Biochemist: A tryptophan on one of the target's strands stands out at this site. The target is a glyoxalase-like domain-containing protein and the binder is a nanobody, numbered sequentially rather than by an antibody scheme.

Target: MPHLEAITIHARRPVELARFWSAALGLPVDPADATAIAAGTLADHESVLLGLRDGLHVWVSPAGDLAEPVGRVHLDVRLDDEFGPQDLIELGATLVWNEPQGRWSVYTDPEGNRFCAVPATGKPCPAQRL

Starting binder: QVQLVESGGGLVQAGGSLRLSCAASGSIGTIILMGWYRQAPGKQREVVATSTAEGITKYADSVKGRFTISRDNDKNTVDLQMNNLKPEDTADYYCRAEIIRGGYEIYAYWGQGTQVTVSS

Structure prediction before any mutation:
């Protein structure tokens, strides 16, 4: 069964927006990110993860200032063995781009909203720690 | 910085043809989508045609069968061949690209536009 892997929110100030959403959603900041924020060691360009291992994940990811971000808020869908890329296409998605190592792909839904799809064993696509 | 530059606009009689071209230059990451949009006076900007990095093209219903989008990944260009032009095709035409930067962020860039006028 495919499922919602994460929601990604792009932010000019990821730490500040993550605090807002952590409070608004009742989702804790990831312990490693929280430690880095408290120590002042999280770089301005790094993402902040909200949520616990078995719950909803929200990535608050940096956005650049020099261009129009696409999909400021988007869904990350984890696929499975029985529901894959071809099933998305048959439902009306359009494949935009496959990441070259096959770790994730970018689609649009039938109305042009961007979302990401991740293979059953892959990492989350847009806000992942590299 | 990324810059998109359109060319090929102009004045043409109804039934005629034009070919628009758009070249992307600068600090180009991976271009995952390029396309053409248009805006007629007093109207909202609308999509005309798009081409994804995976080779999928889409067209507005009003231009299907008359317009063809093509992309050259080596030159980072996208062209729009416009045939059987009609007065209602008169608009400013804009190139748009979606580019992945930093390995995962997607940004849109727009060109300055090129005017197409189709006279009766």
């Amino acid at each position: 069964m495919p499922h919602l892997e994460a929601i990604t929110i792009h932010a000019r100030r990821p730490v500040e927006l993550a605090r807002f959403w952590s409070a608004a959603l009742g989702l804790p900041v990831d312990p490693a990110d929280a430690t880095a924020i408290a120590a002042g060691t999280l770089a301005d360009h790094e993402s902040v993860l909200l949520g616990l291992r078995d719950g909803l994940h929200v990535w608050v990811s940096p956005a650049g200032d020099l261009a129009e971000p696409v999909g400021r808020v988007h869904l990350d869908v984890r696929l499975d063995d029985e529901f894959g890329p071809q099933d998305l296409i048959e439902l009306g998605a359009t494949l935009v781009w496959n990441e070259p190592q096959g770790r994730w792909s970018v689609y649009t839904d039938p109305e042009g909203n961007r979302f990401c799809a991740v293979p059953a064993t892959g990492k989350p696509c847009p806000a992942q720690r590299l | 910085q990324v810059q998109l530059v359109e060319s090929g606009g102009g004045l043409v009689q109804a039934g005629g043809s034009l070919r628009l071209s758009c070249a992307a230059s600068g600090s180009i990451g991976t271009i995952i989508l390029m396309g053409w949009y248009r805006q007629a006076p007093g109207k909202q900007r609308e999509v005309v045609a798009t081409s994804t990095a995976e080779g999928i093209t889409k067209y507005a219903d009003s231009v299907k069968g008359r317009f063809t989008i093509s992309r050259d990944n080596d030159k980072n260009t996208v062209d729009l061949q416009m045939n059987n032009l009609k007065p209602e095709d008169t608009a400013d035409y804009y190139c748009r690209a979606e580019i992945i930067r930093g390995g995962y962020e997607i940004y849109a860039y727009w060109g300055q536009g090129t005017q197409v006028t189709v006279s009766s």

How do they meet?

Structural biologist: The structures are predicted, and every binding outcome is computed from them rather than measured. That tryptophan, target W97, touches binder T30, I32, E54 and I100. CDR2 lies along target T94 to N98, while CDR3 follows the target loop from A63 to V70.

Biochemist: Each trial mutates the incumbent, the best binder so far. Rate Y to V at position 107 with Y to F at position 109: positive, negative or null for affinity?

Structural biologist: Null, as predicted, so the starting design stays. In CDR3, Y107 loses its hydrogen bond to the target's G64 backbone and its packing against G64, A67 and P69. Both new residues rest on target L66, which may compensate.

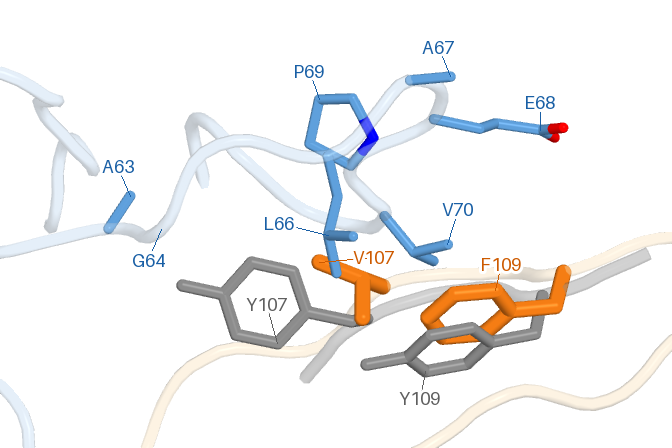
Y to V at position 107 and Y to F at position 109, with old side chains gray, new ones orange, and target residues including G64, L66 and A67 blue. These views use one predicted model apiece and draw its polar contacts as dashes; the discussion ignores those that don't recur across predictions.

Biochemist: Does Y to W at position 104, with Y to S at position 107, make it bind better?

Structural biologist: Yes, predicted binding goes up, and both carry forward. Binder Y104 touched target P126; the tryptophan lies against target H10, H74, V106, R114, F115, C116 and C125, with hydrogen bonds to H10 and the G71 backbone. Binder S107 trades the tyrosine's contacts for target L66. The larger ring plausibly fills this region better, though neither mutation is isolated here.

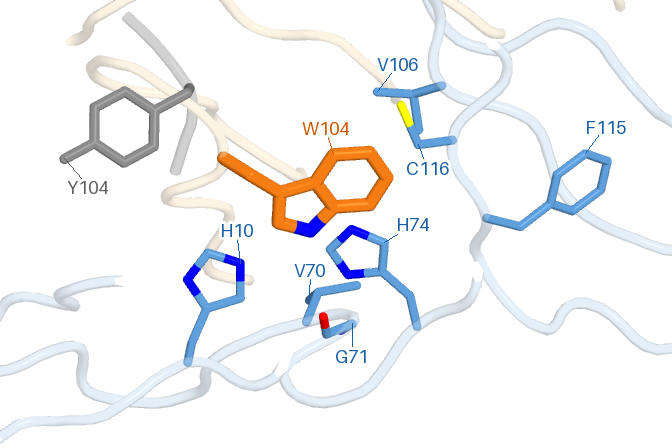
Y to W at position 104, with target H10, G71, H74 and V106.

Biochemist: Is binding gained or reduced with T to L at position 52, E to Y at position 105 and S to E at position 107?

Structural biologist: Sharply reduced in the prediction, with no reliable pose. T52 in CDR2 hydrogen-bonded to the target's L95 backbone, and E105 in CDR3 to its G64 backbone, while binder S107 touched target L66. Leucine's side chain cannot make that first bond, but any of the three could be responsible.

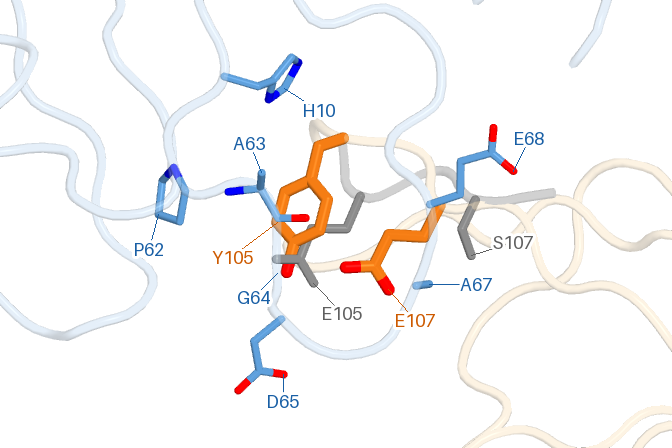
E to Y at position 105 and S to E at position 107, with target A63, G64 and E68.

Biochemist: Does R to N at position 101, with G to A at position 102, weaken or strengthen the grip?

Structural biologist: It weakens the modelled grip. Neither CDR3 residue had a steady contact, and their replacements only graze target L66 and L130. Nearby, binder W104 gains target Q128 but loses V106, F115 and the G71 bond, suggesting that the loop shifts.

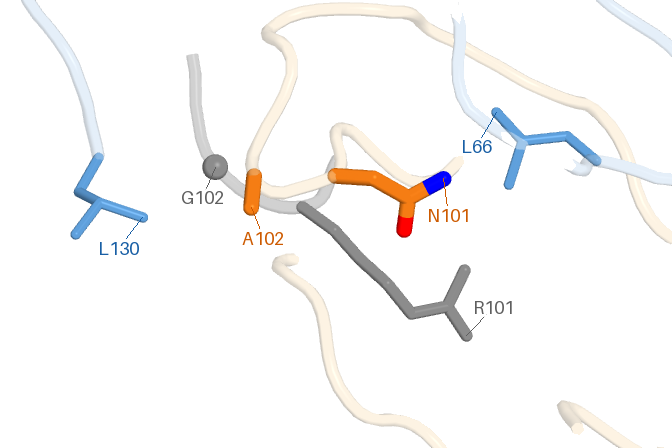
R to N at position 101 and G to A at position 102, with target L66 and L130.

Biochemist: Determine whether binding rises after R to N at position 101, G to W at position 103 and E to A at position 105.

Structural biologist: Yes, it is predicted to rise, and all three join the incumbent. Binder G103 only brushed the target's W104, whereas the new tryptophan rests on target A127. Binder A105 gives up the bond to target G64 but touches A63 and L66, and position 101 still has no steady partner. Binder S107 gains a bond to the target's A67 backbone, while binder W104 loses target C125 and the G71 bond. Added nonpolar packing may explain the gain, but the credit can't be divided.

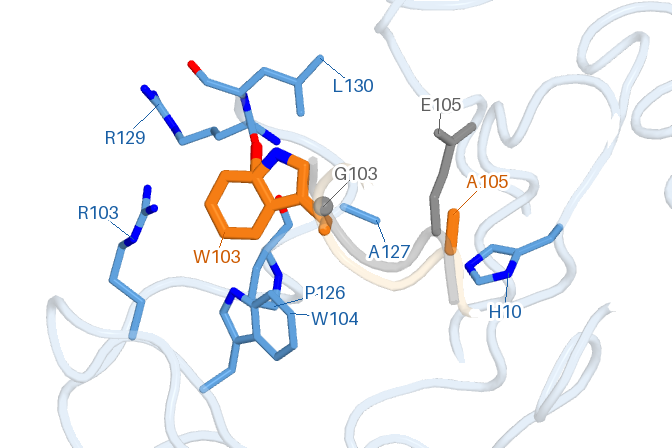
E to A at position 105 and G to W at position 103, with target H10, W104 and A127.

Biochemist: Rate E to Y at position 98 for affinity.

Structural biologist: Strongly negative, by prediction, and the binder can't be placed reliably. E98 in CDR3 lay against target V70 and formed a salt bridge with R114. A bulky, neutral tyrosine cannot replace that charge pair, which is probably the problem.

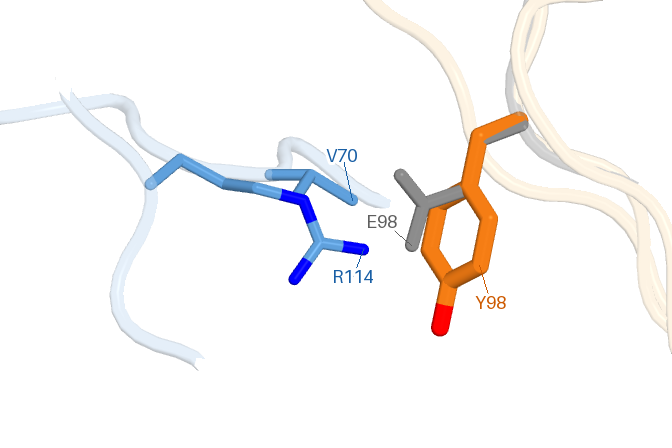
E to Y at position 98, laid onto the earlier pose, with target V70 and R114.

Biochemist: Do T to N at position 52, A to S at position 53 and W to P at position 103 improve binding?

Structural biologist: No, it is expected to bind far worse, and no dependable complex emerges. Binder T52 and A53 bonded to the backbone of target L95 and V96, and binder W103 covered target A127. With CDR2 and CDR3 changed together, the cause stays open.

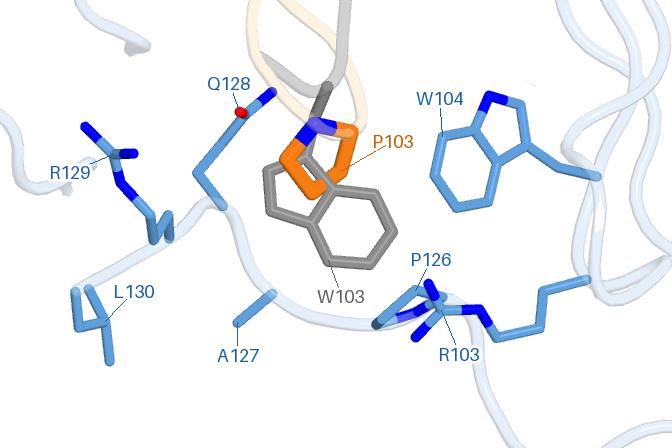
W to P at position 103, with target W104, P126 and A127.

Biochemist: Is binding gained or reduced with A to S at position 53 and S to Y at position 107?

Structural biologist: Predicted binding is greatly reduced. Binder S53 keeps the backbone bond to target V96 but loses alanine's contact with W97. Binder Y107 reaches target G64 again, giving up serine's bonds to the A67 and E68 backbone, and binder A105 comes off target A63 and L66. The ring may crowd the remodelled CDR3, though position 53 could contribute.

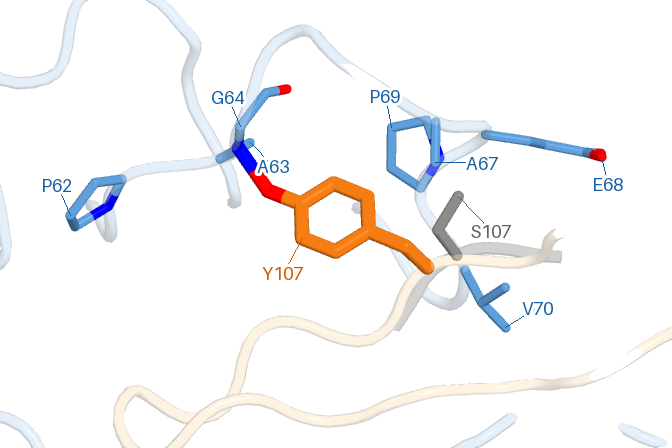
S to Y at position 107, with target A63, G64, A67 and P69.

Biochemist: Does W to G at position 103, with S to Y at position 107, weaken or strengthen the grip?

Structural biologist: It weakens the computed grip severely. Glycine hardly reaches target A127, where the tryptophan rested. Binder Y107 now bonds to the backbone of target P62 and A63, and binder A105 again loses its packing. That repeated loss casts suspicion on the tyrosine without isolating it.

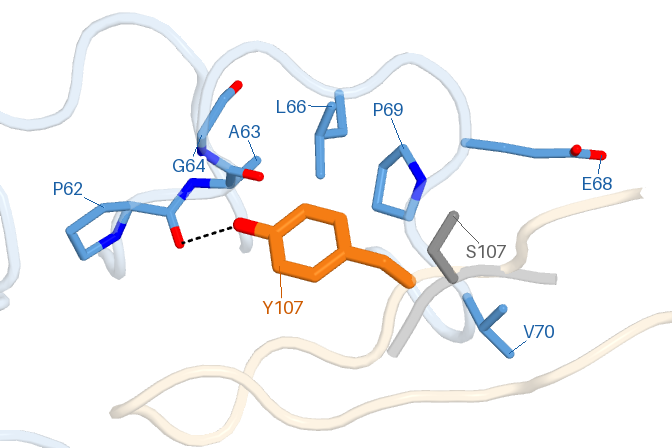
S to Y at position 107, with target P62, A63 and L66.

Biochemist: Determine whether binding rises after W to Y at position 104.

Structural biologist: No, it falls steeply in the prediction. The tyrosine leaves target H74, V106 and P126 for residues including T8, W59 and D76, while binder A105 and S107 both lose target L66. This lone mutation shows that the tryptophan matters in this incumbent, perhaps by seating the neighboring loop.

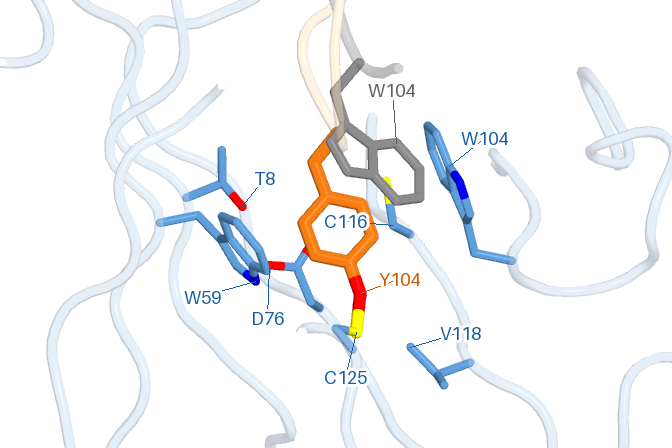
W to Y at position 104, with target T8, W59, D76 and W104.

Biochemist: Rate E to Q at position 54 for affinity.

Structural biologist: Positive, as modelled, and it carries forward. This CDR2 residue still lies against target L95, W97 and N98, though its bond to the N98 backbone goes. Elsewhere, binder N101 bonds to the target's A63 backbone, binder W103 gains target G64, and binder W104 exchanges target H10 for W97. A neutral amide may be easier to bury than a carboxylate, but the local contacts don't settle it.

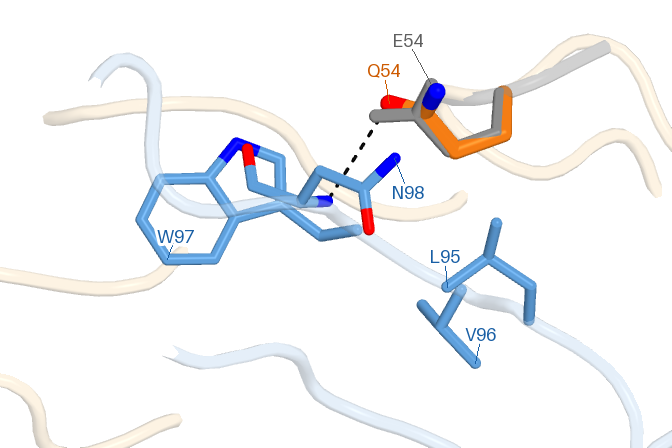
E to Q at position 54, with target L95, W97 and N98.

Biochemist: Does A to K at position 108 make it bind better?

Structural biologist: No, predicted binding is far worse, with no trustworthy pose. A108 in CDR3 sat against target E68, bonded backbone to backbone. Lysine might seem a natural partner for glutamate, but so close an approach may leave no room for it.

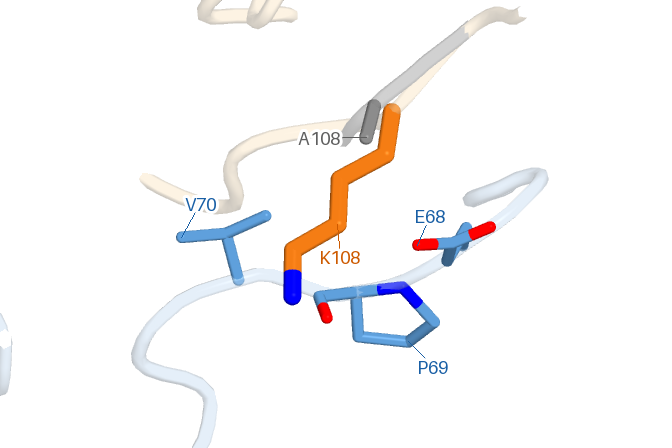
A to K at position 108, laid onto the earlier pose, with target E68, P69 and V70.

Biochemist: Is binding gained or reduced with T to Y at position 52 and S to K at position 107?

Structural biologist: Heavily reduced, by computation, and the placement is uncertain. Binder T52 bonded to the backbone of target L95, and binder S107 to that of target A67 and E68. Larger side chains probably fit poorly where small hydroxyl residues sat, though either mutation could dominate.

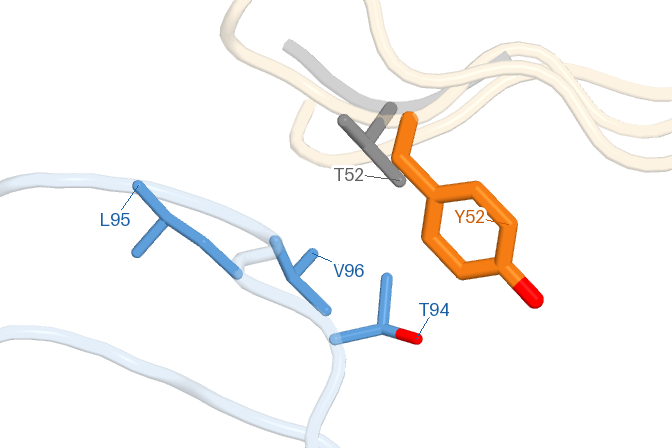
T to Y at position 52, laid onto the earlier pose, with target T94, L95 and V96.

Biochemist: Do I to M at position 32, L to Q at position 33 and I to L at position 100 weaken or strengthen the grip?

Structural biologist: They weaken the predicted grip greatly. In CDR1, M32 keeps target W97 but swaps V96 for V106, and binder Q33 only skims target V96 and R114, as leucine did. In CDR3, L100 keeps target W97 but loses the target's W104. Hydrophobic shape may matter here, though the mutations aren't separated.

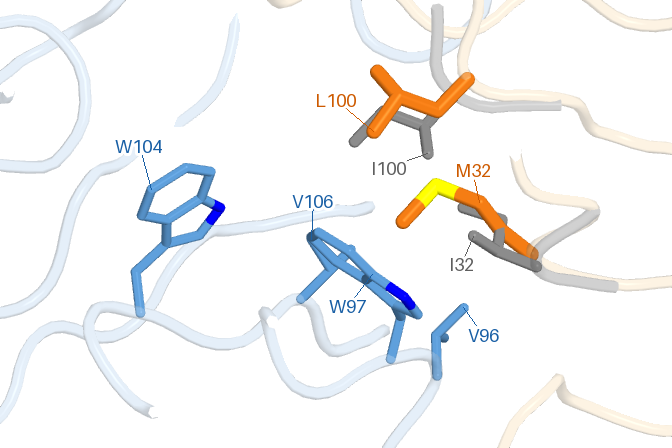
I to M at position 32 and I to L at position 100, with target V96, W97, W104 and V106.

Biochemist: Determine whether binding rises after I to W at position 32.

Structural biologist: No, predicted binding drops sharply, leaving no convincing pose. Isoleucine fitted against target V96 and W97, and tryptophan is presumably too large for that space.

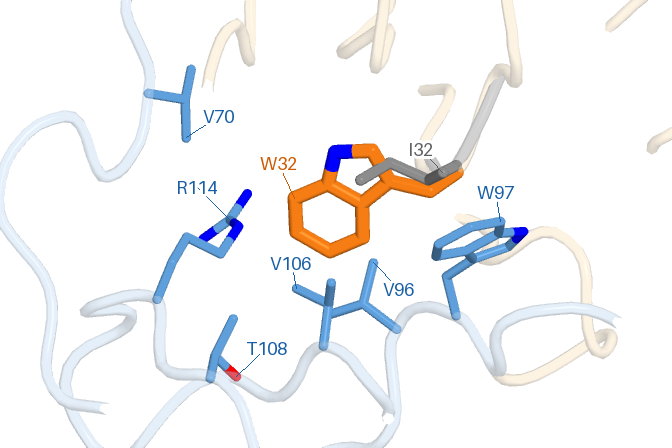
I to W at position 32, laid onto the earlier pose, with target V96, W97 and V106.

Biochemist: Rate R to Y at position 96 for affinity.

Structural biologist: Strongly negative in the model. R96 in CDR3 sat near target R114, so removing a like charge might look helpful. The tyrosine just brushes target V70, and the contacts don't explain the loss.

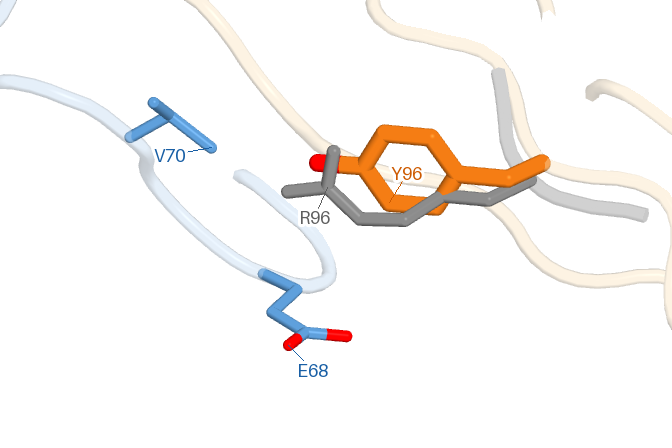
R to Y at position 96, with target E68 and V70.

Biochemist: Does T to L at position 30, with I to T at position 56, improve binding?

Structural biologist: No, it is predicted to bind much worse. L30 in CDR1 touches target W97 as threonine did, while T56 in CDR2 keeps target T94 but loses L95. That lost hydrophobic contact is a plausible cause, but position 30 isn't cleared.

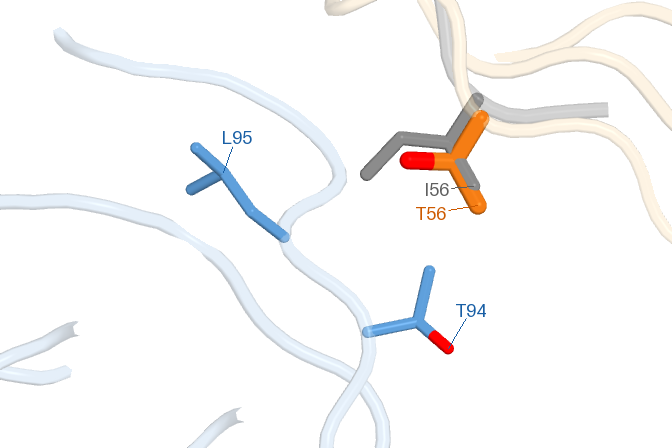
I to T at position 56, with target T94 and L95.

Biochemist: Is binding gained or reduced with A to L at position 108?

Structural biologist: Greatly reduced, as computed, with no reliable complex. Uncharged leucine fares like lysine, suggesting that bulk disrupts the backbone pairing alanine makes with target E68.

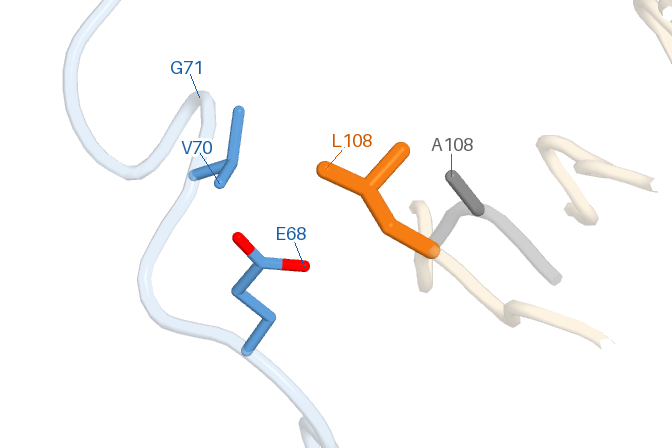
A to L at position 108, with target E68, V70 and G71.

Biochemist: Which design is best overall?

Structural biologist: The incumbent carrying Q54, N101, W103, W104, A105 and S107. Its modelled interface is confident, and it is predicted to bind far better than the start.

Final binder: QVQLVESGGGLVQAGGSLRLSCAASGSIGTIILMGWYRQAPGKQREVVATSTAQGITKYADSVKGRFTISRDNDKNTVDLQMNNLKPEDTADYYCRAEIINGWWAISAYWGQGTQVTVSS

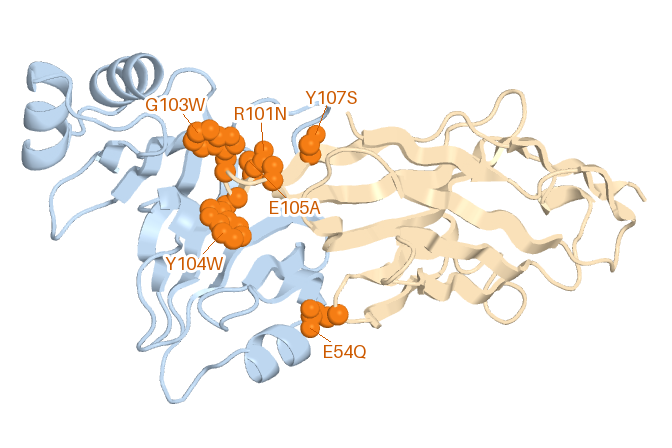
The whole final complex, target pale blue and binder pale orange, with side chains that differ from the start as orange spheres.

Biochemist: What does this target want from a binder?

Structural biologist: The predictions favor backbone pairing along two stretches, with closely fitted side chains around them. At the target's T94 to N98 strand, they favor small binder residues T52 and A53, neutral Q54, and isoleucines at 32, 56 and 100. Along the target's A63 to V70 loop, binder I106 and A108 make the backbone bonds, accompanied by small A105 and S107. They also favor tryptophan at binder 104, possibly another at 103, and glutamate at 98 facing target R114.

Single mutations argue against bulk at binder 32 or 108 and against tyrosine at 96, 98 or 104. Larger residues at 52 and 107 also look best avoided in the improved binder, although that evidence comes only from combined mutations.